# Changing a nanobody against a DUF2845 protein

Our target is a DUF2845 domain-containing protein from Pseudomonadaceae.

Target sequence: MSPRPLLLLLLLATGTSQAASLRCGSALVSTGSTTHEVRGKCGDPLSVTPLGERQVTDGYGYRQVEFVEEWAYGPWNGMLYFLTFRGGRLDQVDSKRAN

Starting nanobody, numbered sequentially: QVQLVESGGGLVQAGGSLRLSCAASRSISGFNFMGWYRQAPGKQRELVADINSNGRTNYADSVKGRFTIARDNAKNTAYLQMNSLKPEDTAVYYCNAMQGFSDADDLWGQGTQVTVSS

In silico complex, binder last:
């Protein structure tokens, strides 16, 4: 039984988690982190793939364009990791088996 | 199961040097980060140095200029060269390796004692 079930539950319960966190050595990055911060803490990705643009609505109701890109990391222990950045900020982390 | 195997600890006089080594017990595809932490009695474990797969290093302020971390990615091995050792460097030194981005991906060695006599 994990000594963190309460901590995990509290983090999830306080807003469905404040942010997903990634450990890069002794440093942490989370959703909302900039590309500069992620590169500085986690190092250079294996590849950067533009995924296109999406339209978002700003605070004045106007459509704005938000660039989307994917950074690949690994493989480590047979796994590849994919970080999706939207508007230059970390949005999502996925993993896939490398084969 | 992959294990980390530390070596190179021991007793040394102040001003001396030691080189720690840490190797994976078998070949694997690699680690994101490898590094060294230390813990003295009654204190919290603290980072000493780490190095990512691209060779980028990070050091605790207390060891900058005296310690050097390096890694050999082909052997999944990290080295910590410790120069100009001081009594306050006395601790158990733990090797750490991260296979991914979460605590579930961490591997830890059993630790090696470093004792620096005055």
């Amino acid at each position: 039984m994990s000594p963190r079930p309460l901590l995990l539950l509290l983090l999830l319960a306080t807003g469905t988690s404040q942010a997903a966190s990634l450990r890069c050595g002794s440093a942490l990055v989370s959703t909302g982190s900039t590309t500069h911060e992620v590169r500085g803490k986690c190092g250079d990705p294996l590849s950067v793939t533009p995924l296109g643009e999406r339209q978002v609505t700003d605070g004045y109701g106007y459509r704005q364009v938000e660039f989307v890109e994917e950074w690949a990391y690994g493989p480590w222990n047979g796994m590849l990791y994919f970080l999706t950045f939207r508007g230059g900020r970390l949005d999502q982390v996925d993993s896939k088996r490398a084969n | 199961q992959v294990q980390l195997v530390e070596s190179g600890g021991g007793l040394v006089q102040a001003g001396g040097s030691l080189r720690l080594s840490c190797a994976a017990s078998r070949s694997i595809s690699g680690f994101n980060f490898m590094g060294w932490y230390r813990q003295a009695p009654g204190k919290q474990r603290e980072l000493v140095a780490d190095i990512n797969s691209n060779g980028r290093t990070n050091y605790a302020d207390s060891v900058k200029g005296r310690f050097t971390i390096a890694r050999d990615n082909a052997k999944n091995t990290a080295y910590l060269q410790m120069n100009s050792l001081k009594p306050e460097d006395t601790a158990v030194y733990y090797c750490n390796a991260m296979q991914g981005f979460s605590d579930a991906d961490d591997l830890w060695g059993q630790g090696t004692q470093v004792t620096v006599s005055s």

Every structure and binding effect here is a model prediction, and experiments might tell a different story.

## R56E/D105L

We begin with R56E/D105L, which is predicted to be strongly deleterious. Arg56, in the nanobody's CDR2, hydrogen-bonds to the backbone of target Arg39 and Gly40, while Asp105 in CDR3 only grazes target Tyr81. The mutant cannot be placed reliably, so we have no new contacts to read, but glutamate may be repelled by nearby target Asp44.

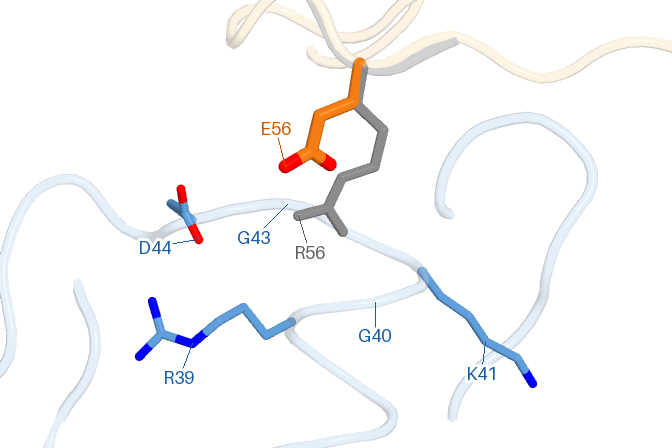
R56E laid onto the earlier pose, with the old side chain gray, the new one orange, and target residues including Arg39, Gly40 and Asp44 blue. In every panel, a dashed line is a polar contact in that particular model; the text goes by what most predictions agree on, which may be fewer bonds.

## D50Y/D105G

D50Y/D105G is a far poorer predicted binder than the start, with no dependable placement. Nanobody Asp50 hydrogen-bonds to the backbone of target Ser26, and a bulky tyrosine might crowd that loop. Glycine at 105 could also loosen CDR3.

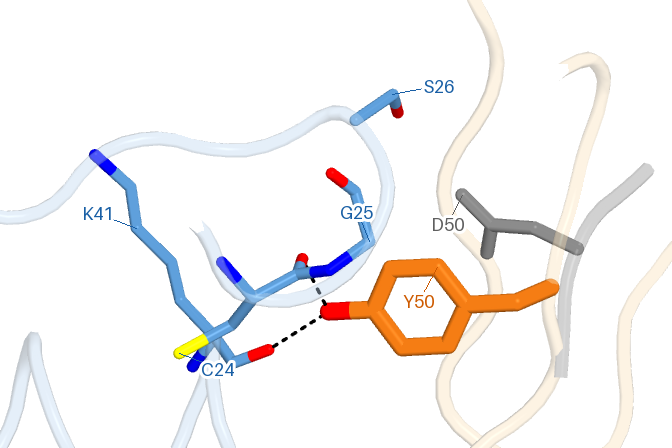
D50Y beside target Cys24, Gly25 and Ser26.

## G30R/F101G

Next comes G30R/F101G, predicted to be highly deleterious. Consider what nanobody Phe101 does: it nestles against target Leu22, Cys24, Tyr73, Trp76 and Tyr81, and forms a backbone-to-backbone hydrogen bond with target Arg23. Glycine would leave that hydrophobic patch uncovered, though the arginine introduced near target Trp76 may share the blame.

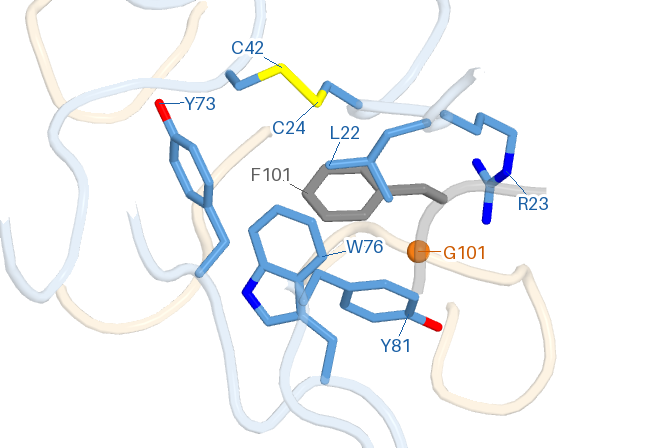
F101G among target Leu22, Cys24, Tyr73, Trp76 and Tyr81.

## S29Y/F101V

With S29Y/F101V, predicted binding falls far below the start. Nanobody Ser29 has no lasting target contact, so suspicion turns to position 101. Valine is hydrophobic but probably too short to replace the ring, although the pose is too uncertain to check.

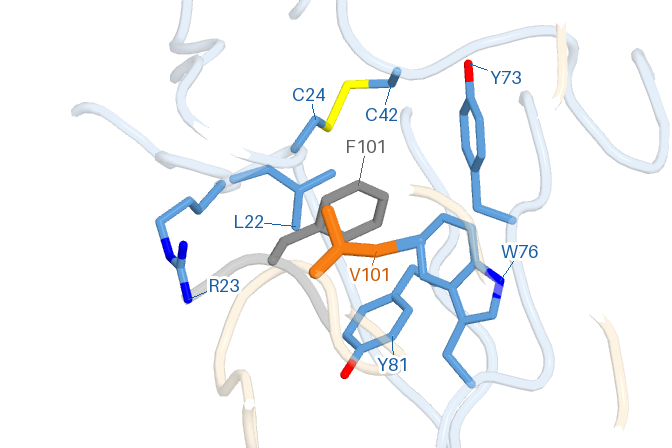
F101V facing target Leu22, Tyr73, Trp76 and Tyr81.

## G30D/N54F

G30D/N54F is predicted to be strongly deleterious. Nanobody Asn54 hydrogen-bonds to the backbone of target Asp44, which a phenylalanine side chain cannot do. Aspartate at 30 might also restrict CDR1 where it brushes target Trp76 and Asn77. We stay with the starting design.

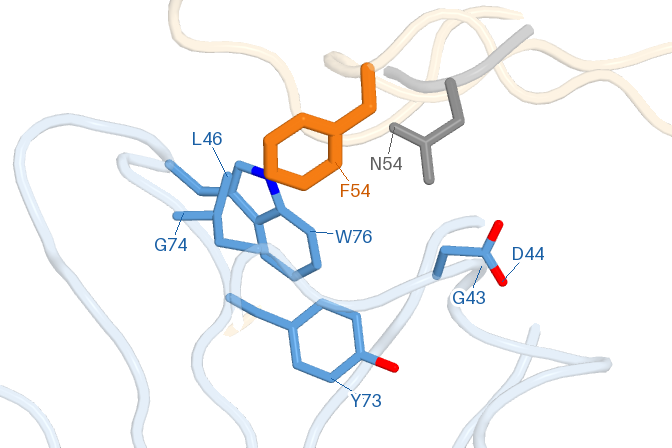
N54F near target Gly43, Asp44 and Tyr73.

## R26P/M98Q

Now R26P/M98Q, which is a better predicted binder. Nanobody Met98 lies against target Arg23 and Gly25; glutamine keeps the Gly25 contact and adds a hydrogen bond to its backbone. An amide plausibly suits this spot, since glycine leaves its backbone accessible.

Nanobody position 26 makes no persistent contact before or after, but proline could stiffen CDR1, so neither change gets sole credit. We carry both forward in the best design so far.

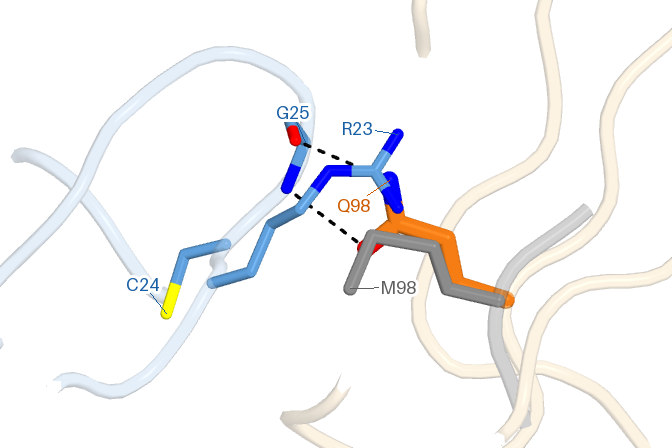
M98Q beside target Arg23, Cys24 and Gly25.

## Q98E/D103R

On that background, Q98E/D103R is predicted to be severely deleterious. Nanobody Asp103 forms a salt bridge with target Arg23, and arginine would set like charges together. Glutamate at 98, meanwhile, cannot donate a hydrogen bond to the backbone of target Gly25. Either could explain why no convincing complex emerges.

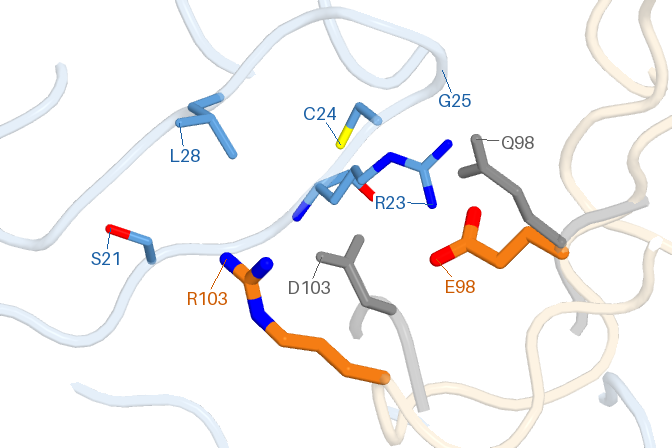
Q98E/D103R laid onto the earlier pose, near target Arg23 and Gly25.

## N54Y/F101E

N54Y/F101E gives a much poorer predicted binder. Glutamate at 101 would push a charge into the target's hydrophobic patch, which is usually costly. Tyrosine at 54 may also forfeit the hydrogen bond to target Asp44.

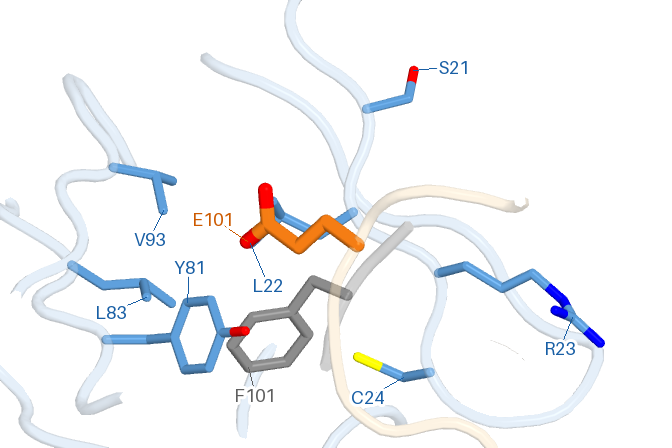
F101E laid onto the earlier pose, near target Leu22, Tyr81 and Leu83.

## N54A/D105E

The prediction for N54A/D105E is strongly deleterious. Alanine removes the nanobody amide that reaches the backbone of target Asp44, whereas glutamate preserves the charge at a marginal contact. That points toward Asn54, although we never see it changed alone.

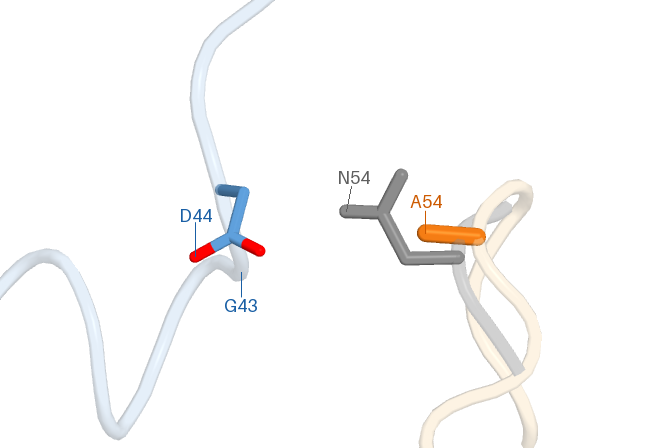
N54A beside target Gly43 and Asp44.

## F31G/N58D

Take F31G/N58D: a far poorer predicted binder, with no trustworthy pose. Nanobody Phe31 only skims target Trp76, but its ring may support CDR1. Nanobody Asn58 hydrogen-bonds to target Ser26, and aspartate, charged and unable to donate, may be an inferior partner.

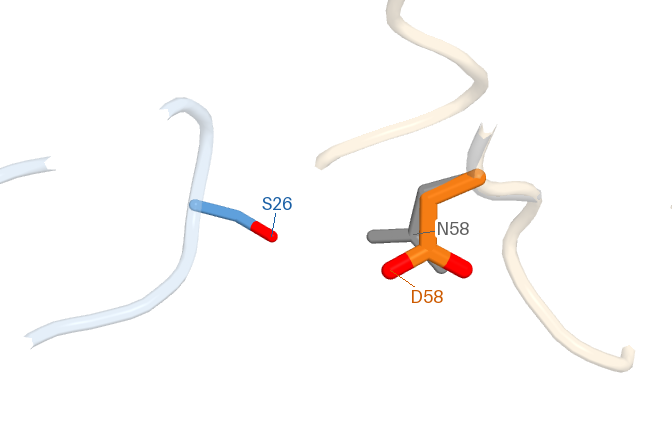
N58D laid onto the earlier pose, beside target Ser26.

## I28L/G100R

I28L/G100R is predicted to be highly deleterious, and the contacts do not say why. Nanobody Ile28 brushes target Asn77, and nanobody Gly100 lightly meets target Arg23, Trp76 and Tyr81. Perhaps arginine lacks room there, or CDR3 needs glycine's flexibility.

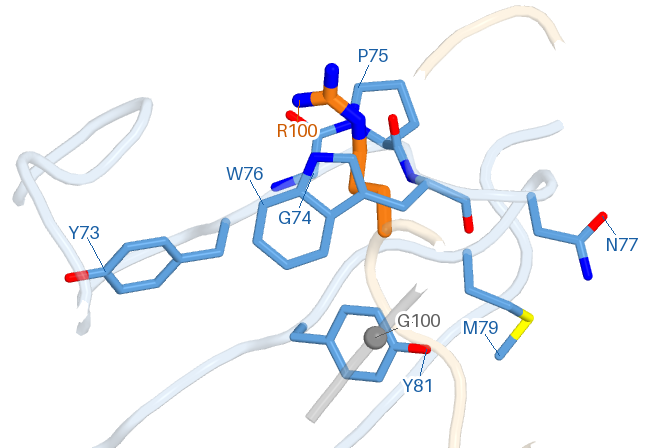
G100R laid onto the earlier pose, near target Trp76, Asn77 and Tyr81.

## F31W/R56K

F31W/R56K is predicted to be beneficial. Where nanobody Phe31 only skims target Trp76, Trp31 hydrogen-bonds to it through its own backbone. Nanobody Arg56, at this stage, bonds to the backbone of target Arg39 and forms a salt bridge with target Asp44; lysine keeps the charge but bonds to the backbone of target Gly40 instead.

Elsewhere, nanobody Phe101 now reaches target Leu83, while nanobody Asp103 loses its salt bridge to target Arg23. The interface may be settling more snugly around the ring, though we cannot say which change is responsible. Both join R26P/M98Q in the best design so far.

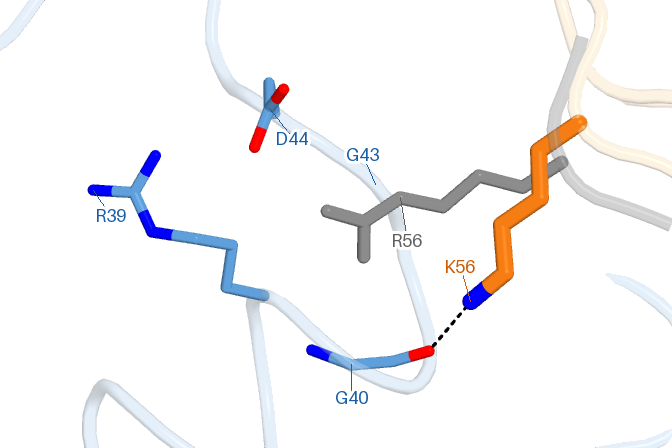
R56K beside target Arg39, Gly40 and Asp44.

## N32D/D50T

Against this new reference, N32D/D50T is a much poorer predicted binder. Nanobody Asn32 rests on target Trp76, and a negative charge may sit badly against that ring. Nanobody Asp50 now only grazes target Gly25 and Ser26, but threonine could still contribute to the loss.

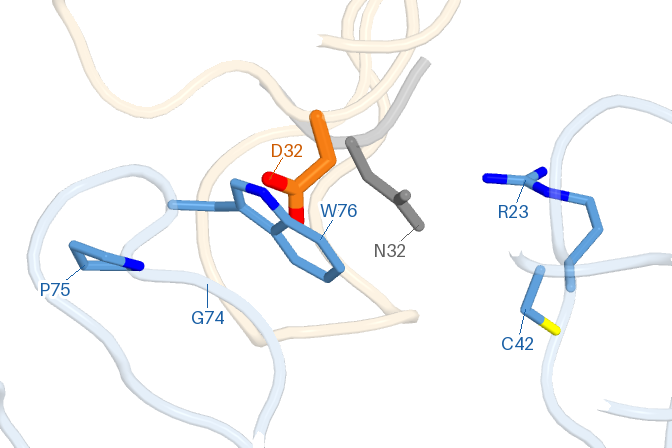
N32D laid onto the earlier pose, near target Pro75 and Trp76.

## G30F/D106H

For G30F/D106H, the predicted effect is strongly deleterious. Nanobody Asp106 supplies the remaining salt bridge to target Arg23, which a mostly neutral histidine is unlikely to maintain. Phenylalanine at 30 might also crowd the target loop from Pro75 to Asn77.

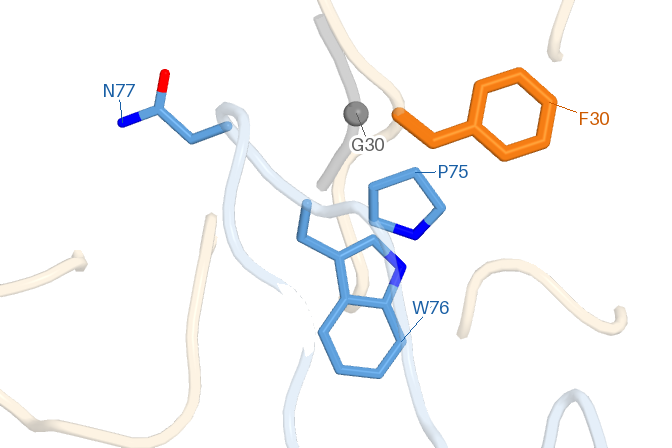
G30F beside target Pro75, Trp76 and Asn77.

## D50N/F101W

D50N/F101W is a far poorer predicted binder, and here we have a pose to inspect. Nanobody Asn50 makes the same faint contacts as aspartate. Nanobody Trp101 keeps the backbone bond to target Arg23 and much of the packing, but loses target Cys24 and Tyr81.

Nanobody Trp31 also loses its bond to target Trp76, and the returning salt bridge from nanobody Asp103 to target Arg23 does not compensate. The larger ring probably fits the patch less well.

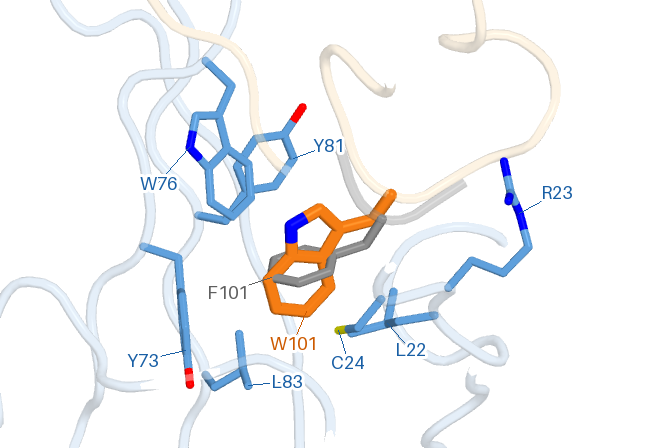
F101W among target Leu22, Cys24, Tyr73, Trp76, Tyr81 and Leu83.

## N32D/Q98M

N32D/Q98M is predicted to be severely deleterious, leaving the pose unresolved. Aspartate again brings charge beside target Trp76, while returning to methionine removes the amide that bonds to target Gly25. Both may matter.

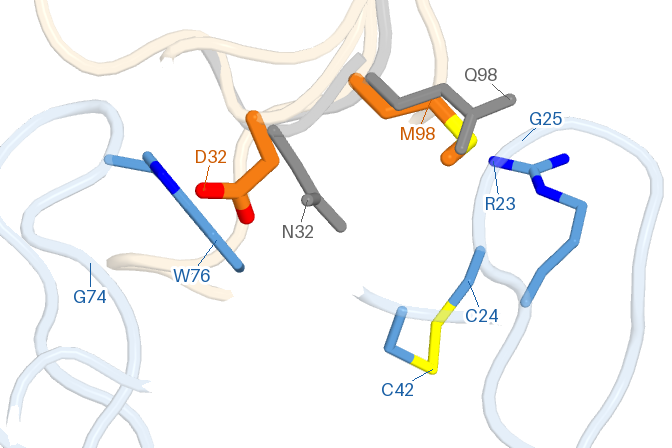
N32D/Q98M laid onto the earlier pose, near target Gly25 and Trp76.

## G30N/Q98M

G30N/Q98M comes out as a much poorer predicted binder. Nanobody Asn30 brushes the same target loop as glycine. Nanobody Met98 still lies against target Arg23 and Gly25, but without the hydrogen bond.

Nanobody Trp31 and Phe101 also lose their links to target Trp76 and Leu83, respectively. New contacts with target Ser26, Gly43 and Asn77 do not make up the difference. This supports glutamine at 98, without isolating it.

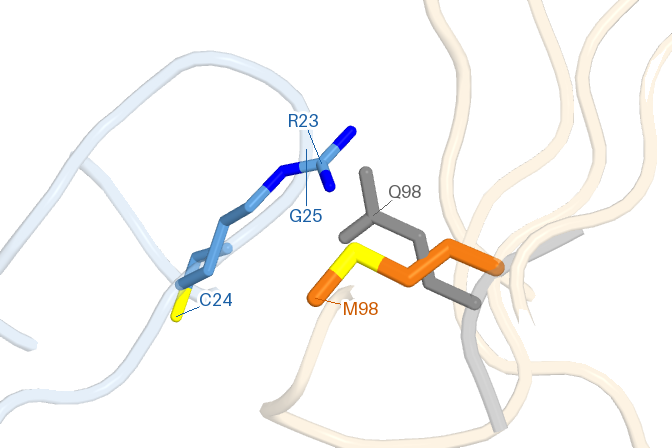
Q98M beside target Arg23, Cys24 and Gly25.

## F101L/S102I

F101L/S102I is predicted to be strongly deleterious, with no reliable placement. Leucine is hydrophobic but lacks the flat face that nanobody Phe101 offers the target's aromatic residues. Nanobody Ser102 hardly meets target Arg23, though a branched isoleucine could distort CDR3.

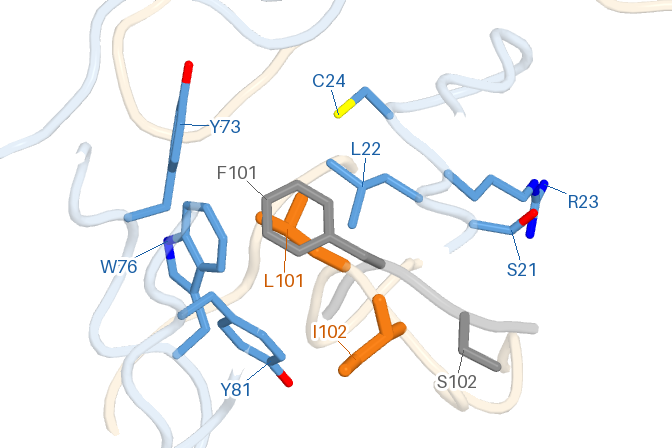
F101L/S102I near target Arg23, Tyr73, Trp76 and Tyr81.

## R26P/F31W/R56K/M98Q

Our best design overall carries R26P/F31W/R56K/M98Q. It is a far better predicted binder than the start, and its modelled interface is moderately confident.

Final sequence: QVQLVESGGGLVQAGGSLRLSCAASPSISGWNFMGWYRQAPGKQRELVADINSNGKTNYADSVKGRFTIARDNAKNTAYLQMNSLKPEDTAVYYCNAQQGFSDADDLWGQGTQVTVSS

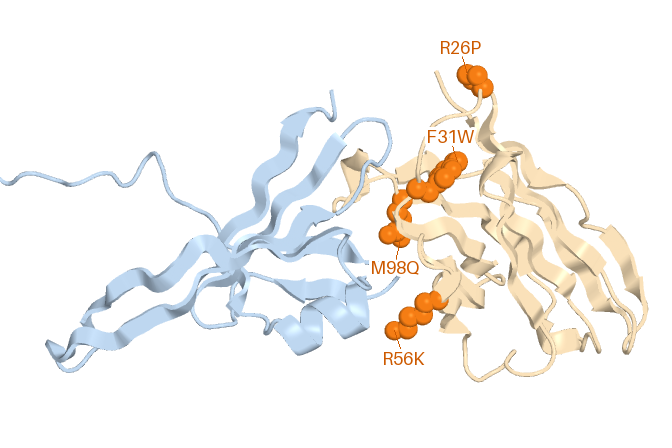
The final complex, with the target pale blue, the nanobody pale orange and the changed side chains as orange spheres.

So what does this target want? The predictions favor phenylalanine at nanobody position 101, covering the hydrophobic patch around target Leu22, Tyr73 and Trp76. Around it, they favor hydrogen-bond donors for the target's backbone: nanobody Gln98, Asn54 and Lys56 meet target Gly25, Asp44 and Gly40, respectively. Nanobody Trp31 and Asn32 engage target Trp76, nanobody Phe33 and Leu47 cover the target from Cys24 to Ser26, and acidic nanobody Asp106 pairs with target Arg23.

The predictions disfavor resizing or charging residue 101, replacing glycine at 30 or 100, putting acids at 32, 56, 58 or 98, and removing the acids facing target Arg23. Because every mutant carries two changes, each of these single-position preferences remains an inference.